# Recognition of a YCII-related domain by a minibinder

The target was a YCII-related domain-containing protein from Corynebacterium, and the sequence used may represent a single domain. Its binding site comprised a helical face, a strand and the neighboring loops, which included an acidic stretch.

Target sequence: MAVLRFTALVPTAERAGLLDQFTNLADAMAARGTFSSAGITMVDSPAAGGPVDAQLRETYRMQHDEMDMEDAEVVDIEVTPHDYTGSINELAMWFARLLTPPATLPAEAALRENDELFEVADTYPWMVQVHP

Starting binder, 86 residues: RGYPYHAFLITNPEAGVTLRISPSGPEVEYYSPGGPSEEIREVLEQLREVAEELREALRNRASEEEVHALFNQIDALLARIAELAQ

All structures and effects on binding were computed, not measured, with each verdict reflecting how a structure prediction model rated the interface. Each round mutated the baseline, the best binder up to that point.

At the outset, the binder's first strand paired with target Val128 and Val130. Its first helix reached target Met93 and Asp115, and its second lay against target Ser87, Asn89 and Glu90.

## Round 1: Y3F/A7G/N72S

Y3F/A7G/N72S ranked far lower than the starting design and was discarded. Binder loop residues Tyr3 and Ala7 and helical Asn72 had made marginal contact at most, as did their replacements. Yet the binder shifted, losing contact with target His131 and a hydrogen bond to target Glu119. Glycine may have loosened the approach to the first strand, but the local contacts offered little explanation.

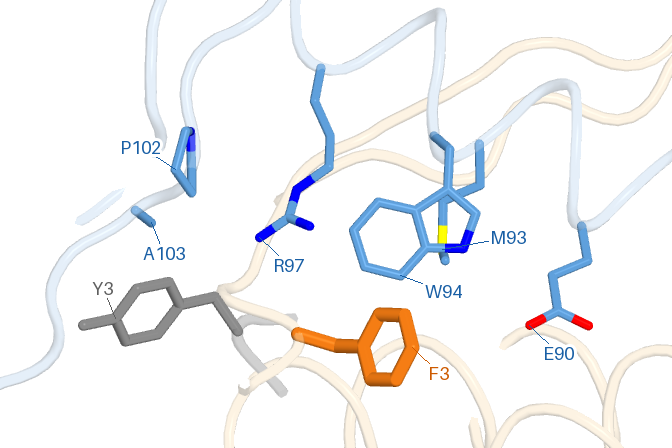
Y3F near target Met93, Trp94 and Pro102, with the old side chain gray, the new one orange and target residues blue. Dashes in these pictures mark polar contacts in a single prediction; the text follows the consensus of the predictions, so the two can differ.

## Round 2: P4F/I10Y/F71Y

P4F/I10Y/F71Y was inferior by the score. Binder Phe4 gained packing against target Pro102, but on the strand, Tyr10 only grazed target Val130, where isoleucine had rested against both it and Asn89. Binder Tyr71 lost contact with target Ser87. The pose moved and the backbone bond to target Val130 disappeared, suggesting that tyrosine was too bulky for position 10.

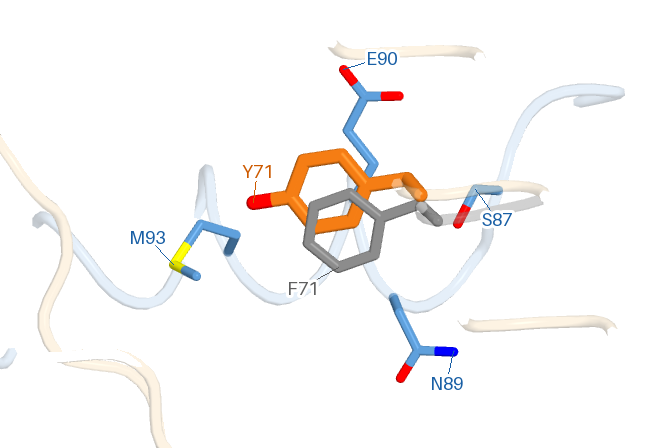
F71Y beside target Ser87, Asn89, Glu90 and Met93.

## Round 3: H6S/P13K/P23R

H6S/P13K/P23R ranked much lower, and no reliable pose emerged. Binder His6 had been peripheral, whereas Pro13 had lain against target Gln129 and His131, and Pro23 against target Asp115 and Glu119. Removing two prolines may have relaxed the loops that presented these contacts.

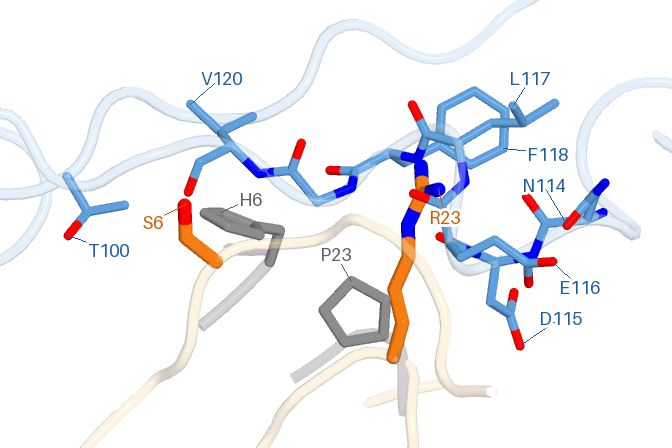
H6S and P23R, overlaid on the earlier pose, near target Thr100, Asp115 and Glu119.

## Round 4: H6N/A7R/L9R/S22T

H6N/A7R/L9R/S22T ranked higher and became the baseline. The new side chains engaged little: binder Asn6 brushed target Glu119, Arg7 brushed target Thr59, Met62 and Trp126, and Thr22 made no lasting contact. On the binder strand, Arg9 gave up leucine's packing against target Met127. Binder Asn12 gained a hydrogen bond to target Asn89, while Ser24 lost one to target Glu119. Added positive charge may have suited the acidic surface, although the contacts did not establish this.

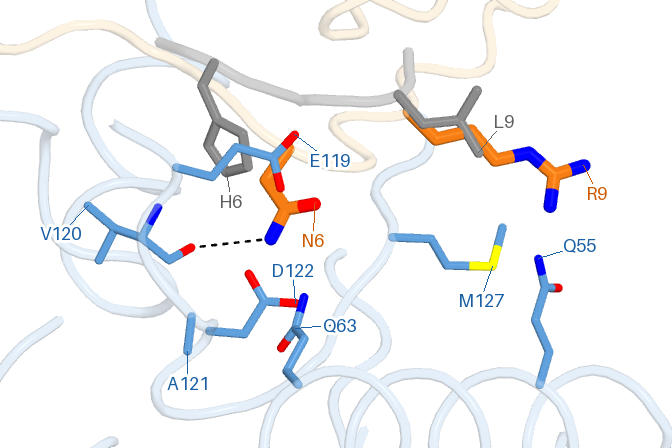
H6N and L9R near target Glu119, Asp122 and Met127, with the old binder overlaid on the new pose.

## Round 5: F8W/R59K/F71H

By the score, F8W/R59K/F71H was inferior, and the round 4 design stayed. Binder Trp8 kept target Met93 and Trp126 but lost Ala96. On the first helix, Lys59 retained only the salt bridge to target Asp115, losing that to Glu113. Binder His71 hydrogen-bonded to target Asn89, while Asn12 and Asp75 ceased to do so. The new polar group may have displaced existing partners.

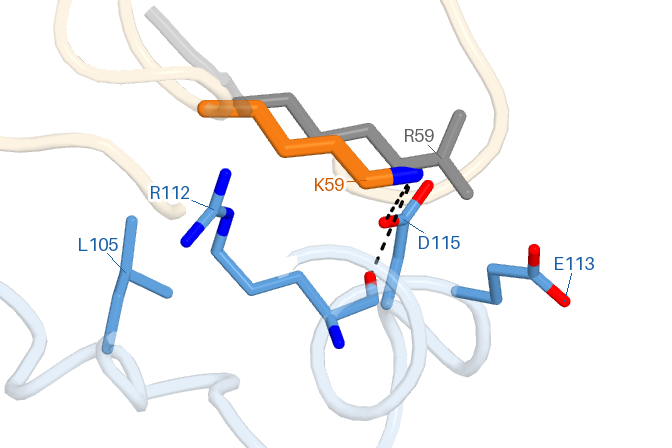
R59K beside target Arg112, Glu113 and Asp115.

## Round 6: Y5F/N12I/R59E/R61Q

Y5F/N12I/R59E/R61Q fell far below the baseline in rank. Binder Ile12 lost the hydrogen bond to target Asn89, and Gln61 lost contact with target Leu105. Binder Glu59 forfeited the salt bridges to target Glu113 and Asp115, which probably repelled it. In the shifted pose, binder Phe5 paired with the backbone of target Trp126, but Thr11 lost its pairing with target Val128.

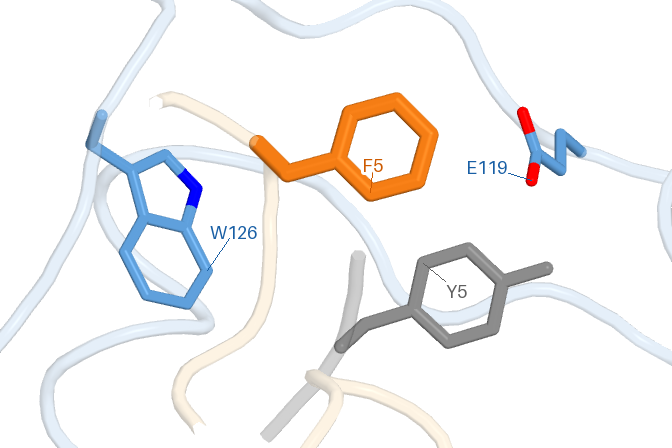
Y5F near target Glu119 and Trp126, with the old binder overlaid on the new pose.

## Round 7: Y5N/N72Q/D75H

Y5N/N72Q/D75H was greatly inferior by the score and could not be placed with confidence. Binder Tyr5 had rested on target Glu119, and Asn72 had been marginal. Asp75, on the binder's second helix, had hydrogen-bonded to target Ser87, Asn89 and the Ile88 backbone. A carboxylate suits such a cluster of donors, making its replacement a plausible cause.

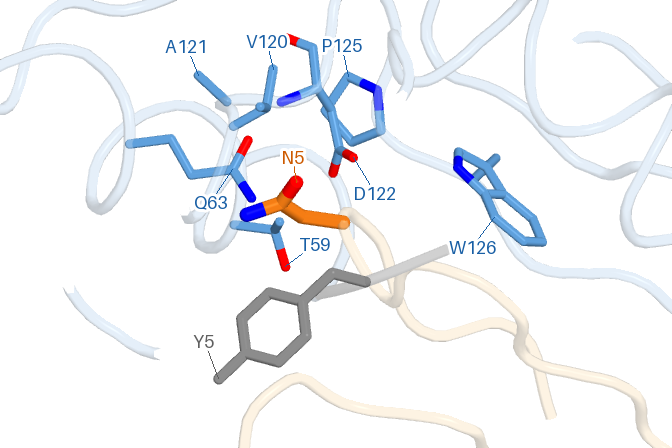
Y5N, overlaid on the earlier pose, near target Val120, Asp122 and Trp126.

## Round 8: R9D/T11A/N12A

The strand mutations R9D/T11A/N12A ranked far lower. Binder Asp9 made only glancing contacts, Ala11 lost threonine's backbone bonds to target Val128 and Val130, and Ala12 lost the bond to target Asn89. The binder moved, shedding neighboring packing as well. Alanine can form the same backbone bonds, so their loss may have reflected threonine's stronger preference for strands, or the charge reversal nearby.

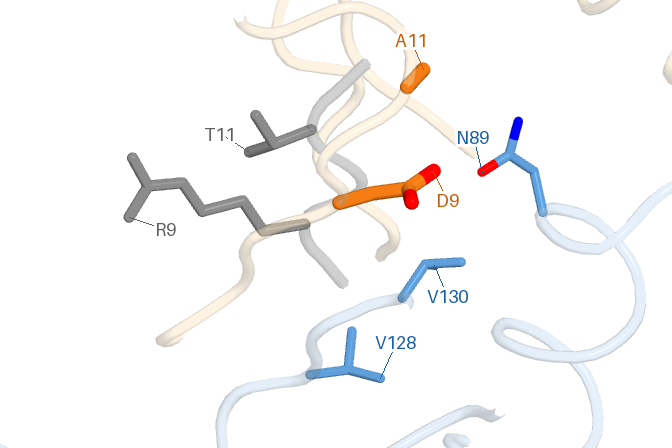
T11A and R9D near target Asn89, Val128 and Val130, with the old binder overlaid on the new pose.

## Round 9: Y5L/I10V/S24R

Y5L/I10V/S24R proved superior by the score and was carried forward. Binder Leu5 left target Glu119, which now formed a salt bridge with binder Arg7. The smaller Val10 preserved isoleucine's packing against target Asn89, Val128 and Val130. In a binder loop, Arg24 reached target Glu116, where serine had made no stable contact. Better charge pairing was a likely contributor, though no mutation was tested alone.

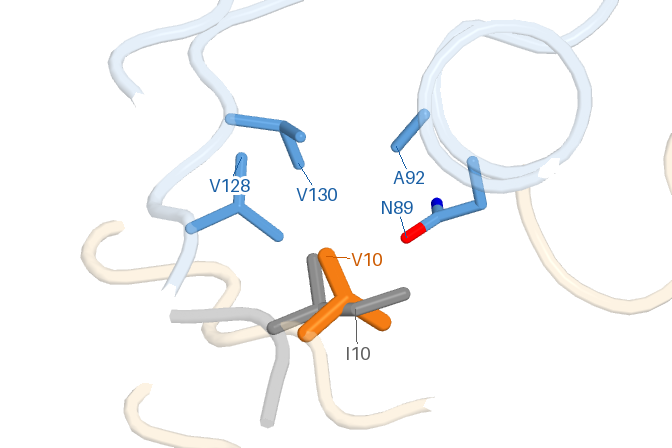
I10V beside target Asn89, Ala92, Val128 and Val130.

## Round 10: Y31H/L58M/V67I

Y31H/L58M/V67I ranked about level with the baseline and was not retained. Binder position 31 remained out of contact, Met58 lay against target Met93 as leucine had, and Ile67 still only skimmed target Glu90. Binder Tyr3 moved from target Met93 and Trp94 to Ala103 and Leu105, an apparently even exchange.

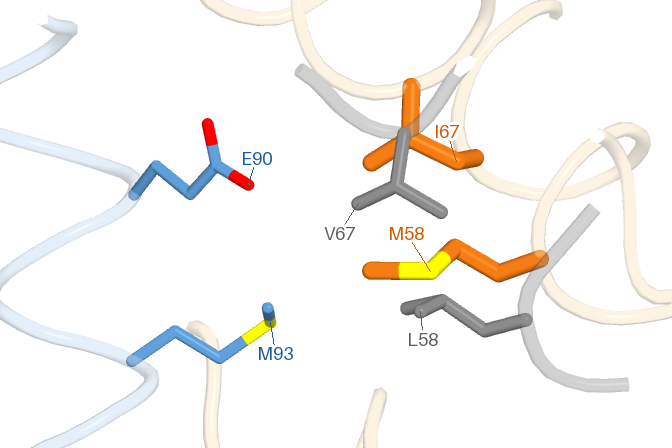
L58M and V67I near target Glu90 and Met93.

## Round 11: R7E/P13F/R24K

R7E/P13F/R24K ranked much lower. Binder Phe13 preserved the contacts with target Gln129 and His131, and Lys24 still paired with target Glu116. Binder Glu7, however, lost the salt bridge to target Glu119, and Asn12 lost its bond to target Asn89. Placing an acid near the acidic loop was the most evident liability.

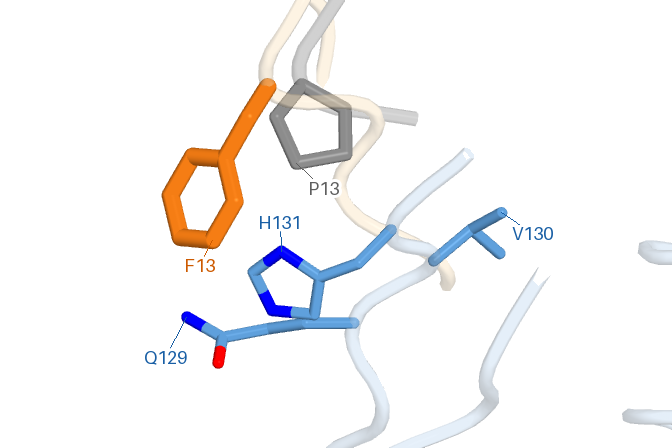
P13F beside target Gln129, Val130 and His131.

## Round 12: P4V/F8L/P23K/R24Y

The score judged P4V/F8L/P23K/R24Y inferior. Binder Val4 gained packing on target Pro102, but Leu8 made only slight contacts where phenylalanine had covered target Ala92, Met93, Ala96 and Trp126. Binder Lys23 lost target Asp115 without forming a salt bridge, and Tyr24 lost the ionic link to target Glu116. Both hydrophobic coverage and charge pairing had diminished.

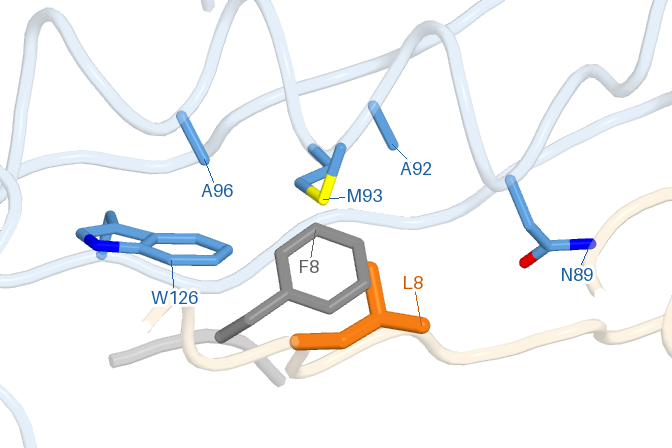
F8L beside target Ala92, Met93, Ala96 and Trp126.

## Round 13: R1S/G2N/L58M

R1S/G2N/L58M ranked higher and replaced the round 9 baseline. The binder's first two residues had lacked stable contacts; now Ser1 brushed target residues 103–105 and Asn2 packed against target Pro102. Binder Met58 kept target Met93, while Tyr3 again moved to target Ala103 and Leu105, pairing with the Ala103 backbone. Since L58M and this movement had accompanied no gain in round 10, the terminal mutations probably mattered.

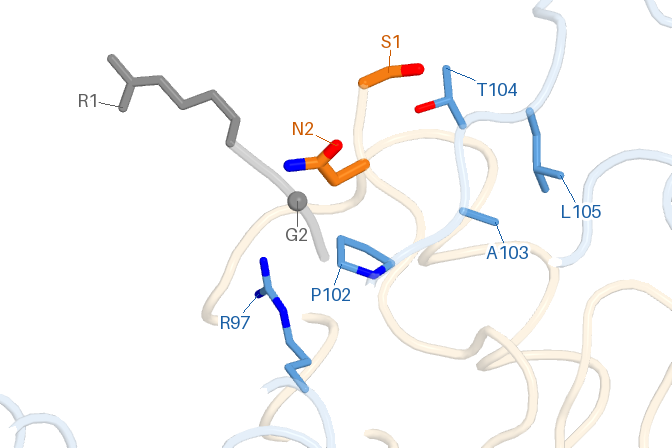
R1S and G2N near target Pro102, Ala103 and Leu105, with the old binder overlaid on the new pose.

## Round 14: M58F/R59Y/I74Y

M58F/R59Y/I74Y was far inferior by the score. On the binder's first helix, Phe58 spread from target Met93 to Ala96, Arg97 and Thr100. Binder Tyr59 exchanged the salt bridge to target Asp115 for contacts including Ala103 and Leu105, while Tyr74 made no lasting contact. The pose shifted and binder Tyr3 lost those same two residues, suggesting that the added rings competed with the terminal segment.

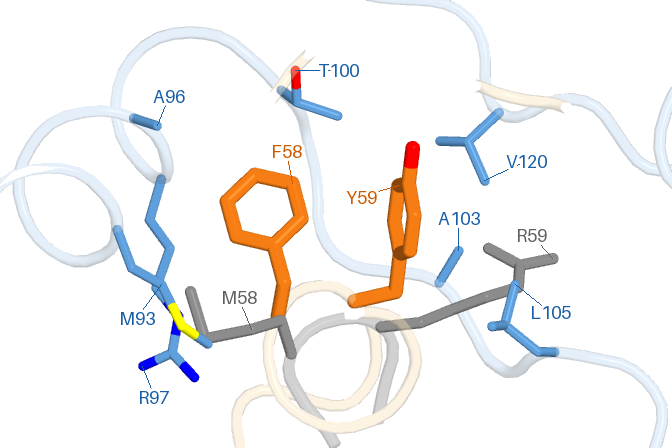
R59Y and M58F near target Met93, Ala103 and Leu105, with the old binder overlaid on the new pose.

## Round 15: F8A/P23V/R24K

F8A/P23V/R24K dropped far lower in rank. Binder Ala8 kept target Met93 but lost Ala92, and Val23 kept target Asp115 but lost Glu119. Binder Lys24 formed a salt bridge with target Glu116, whereas arginine in this baseline had bridged to Glu119. Binder Asn6 also lost target Pro101 and Pro102, perhaps because removing the nearby ring left its loop less supported.

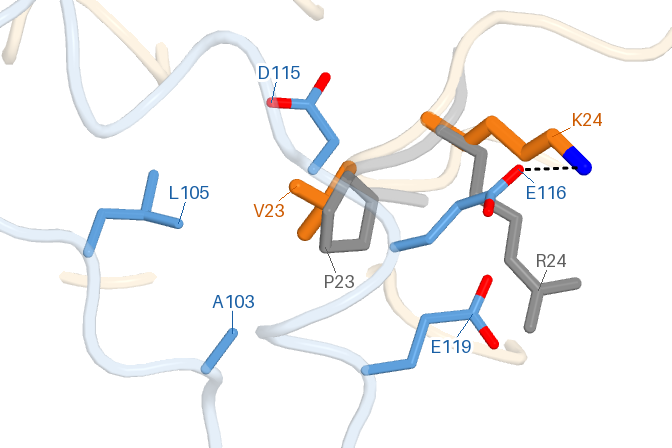
P23V and R24K near target Asp115, Glu116 and Glu119.

## Round 16: R9L/R24K/F71P

R9L/R24K/F71P ranked far lower, yielding no trustworthy pose. In this baseline, binder Arg9 had engaged target Asp122 and Trp126, Arg24 target Glu116 and Glu119, and Phe71 target Ser87, Asn89, Glu90 and Met93. Leucine could not form a salt bridge, and proline removed a broad ring while probably distorting the second helix.

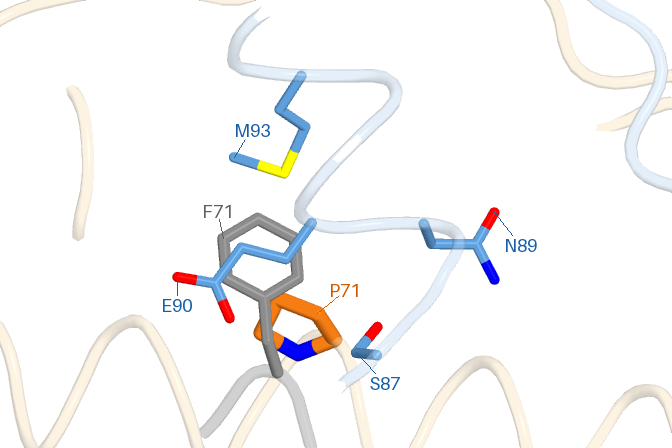
F71P beside target Ser87, Asn89, Glu90 and Met93.

## Round 17: V10I/E56M/D75N

V10I/E56M/D75N was much inferior by the score, and its placement was uncertain. Isoleucine had fitted binder position 10 in earlier designs, and Glu56 had no stable target contact. Suspicion therefore fell on D75N: despite its similar size, asparagine replaces one acceptor oxygen with a donor and removes the charge facing target residues 87–89.

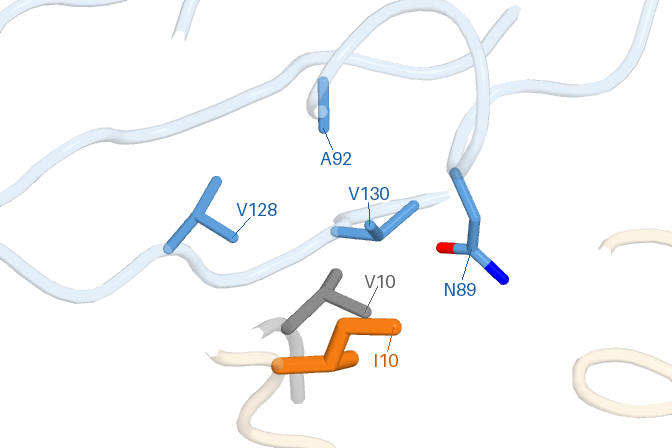
V10I beside target Asn89, Val128 and Val130.

## Round 18: R7N/R9K/D75G

R7N/R9K/D75G ranked well below the baseline, a large drop. Binder Asn7 kept a hydrogen bond to the target Val120 backbone but lost the salt bridge to Glu119. Binder Lys9 lost target Asp122 despite retaining its charge, and Gly75 lost the hydrogen bonds to target residues 87–89. Three polar anchors had weakened together, so their contributions could not be separated.

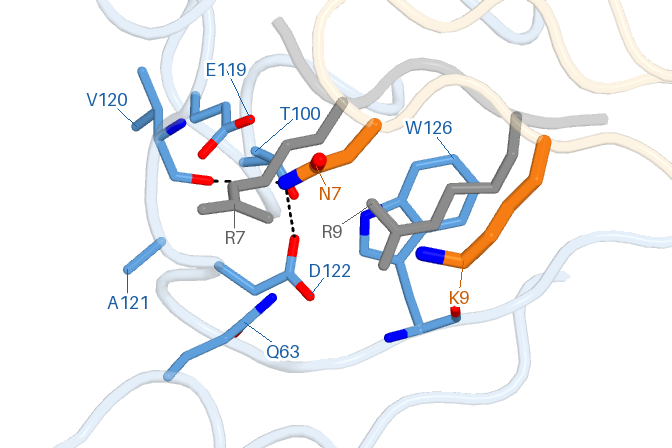
R7N and R9K near target Glu119, Val120, Asp122 and Trp126.

## Round 19: S1T/F8L/R9S

S1T/F8L/R9S ranked lower and was set aside. Binder Thr1 lost serine's faint contacts, Leu8 lost target Ala92, and Ser9 lost the salt bridge to target Asp122 and the bond to the Trp126 backbone. Binder Arg7 took up Asp122, perhaps partly compensating, but Tyr3 lost its backbone pairing with target Ala103.

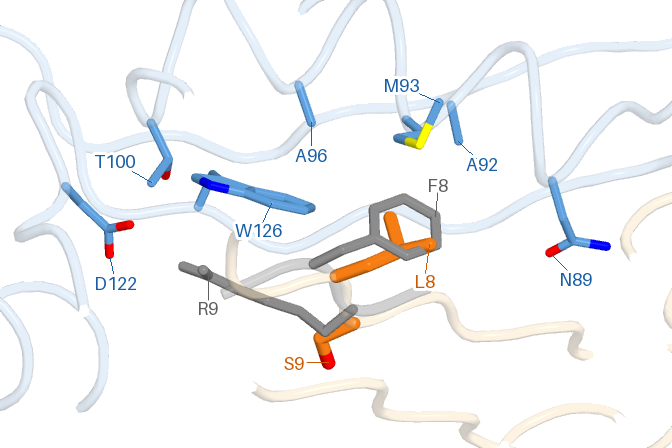
F8L and R9S near target Ala92, Met93, Asp122 and Trp126.

## The final design

The round 13 design was the best overall. It combined the mutations of rounds 4, 9 and 13, ranked far higher than the start, and had a confidently predicted interface.

Final binder: SNYPLNRFRVTNPEAGVTLRITPRGPEVEYYSPGGPSEEIREVLEQLREVAEELREAMRNRASEEEVHALFNQIDALLARIAELAQ

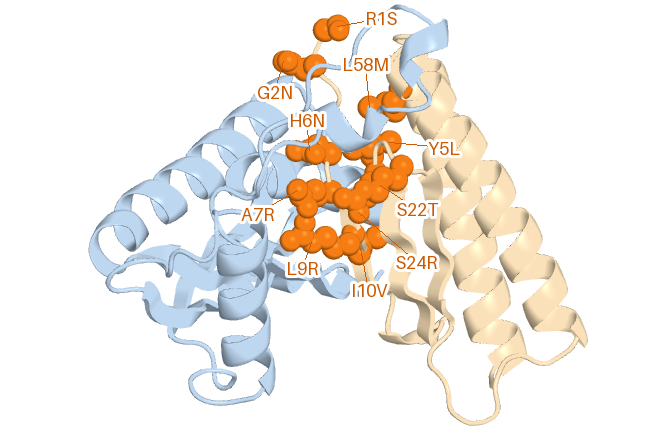
The final complex, with the target pale blue, the binder pale orange and side chains differing from the start as orange spheres.

## What the predictions favored

The predictions favored a binder strand paired with target Val128 and Val130, carrying compact, branched valine or isoleucine at position 10, followed by Thr11 and Asn12. Around target Met93, they favored phenylalanine at binder positions 8 and 71 and leucine or methionine at 58. Binder Asp75 appeared especially important as an acceptor for target residues 87–89, since every variant lacking it ranked far lower.

The acidic stretch from target Asp115 to Asp122 was best matched by arginines at binder positions 7, 9, 24 and 59, supported by Arg55. The predictions also favored retaining binder Pro13 and Pro23, and a terminal segment beginning with Ser1 and Asn2 that lay along target residues 102–105.

They disfavored acids at binder positions 7, 9 and 59, lysine in place of the interface arginines, added aromatic bulk at 10, 58 and 59, and proline in the second helix. Because mutations were always combined, these preferences remained inferences about predicted binding.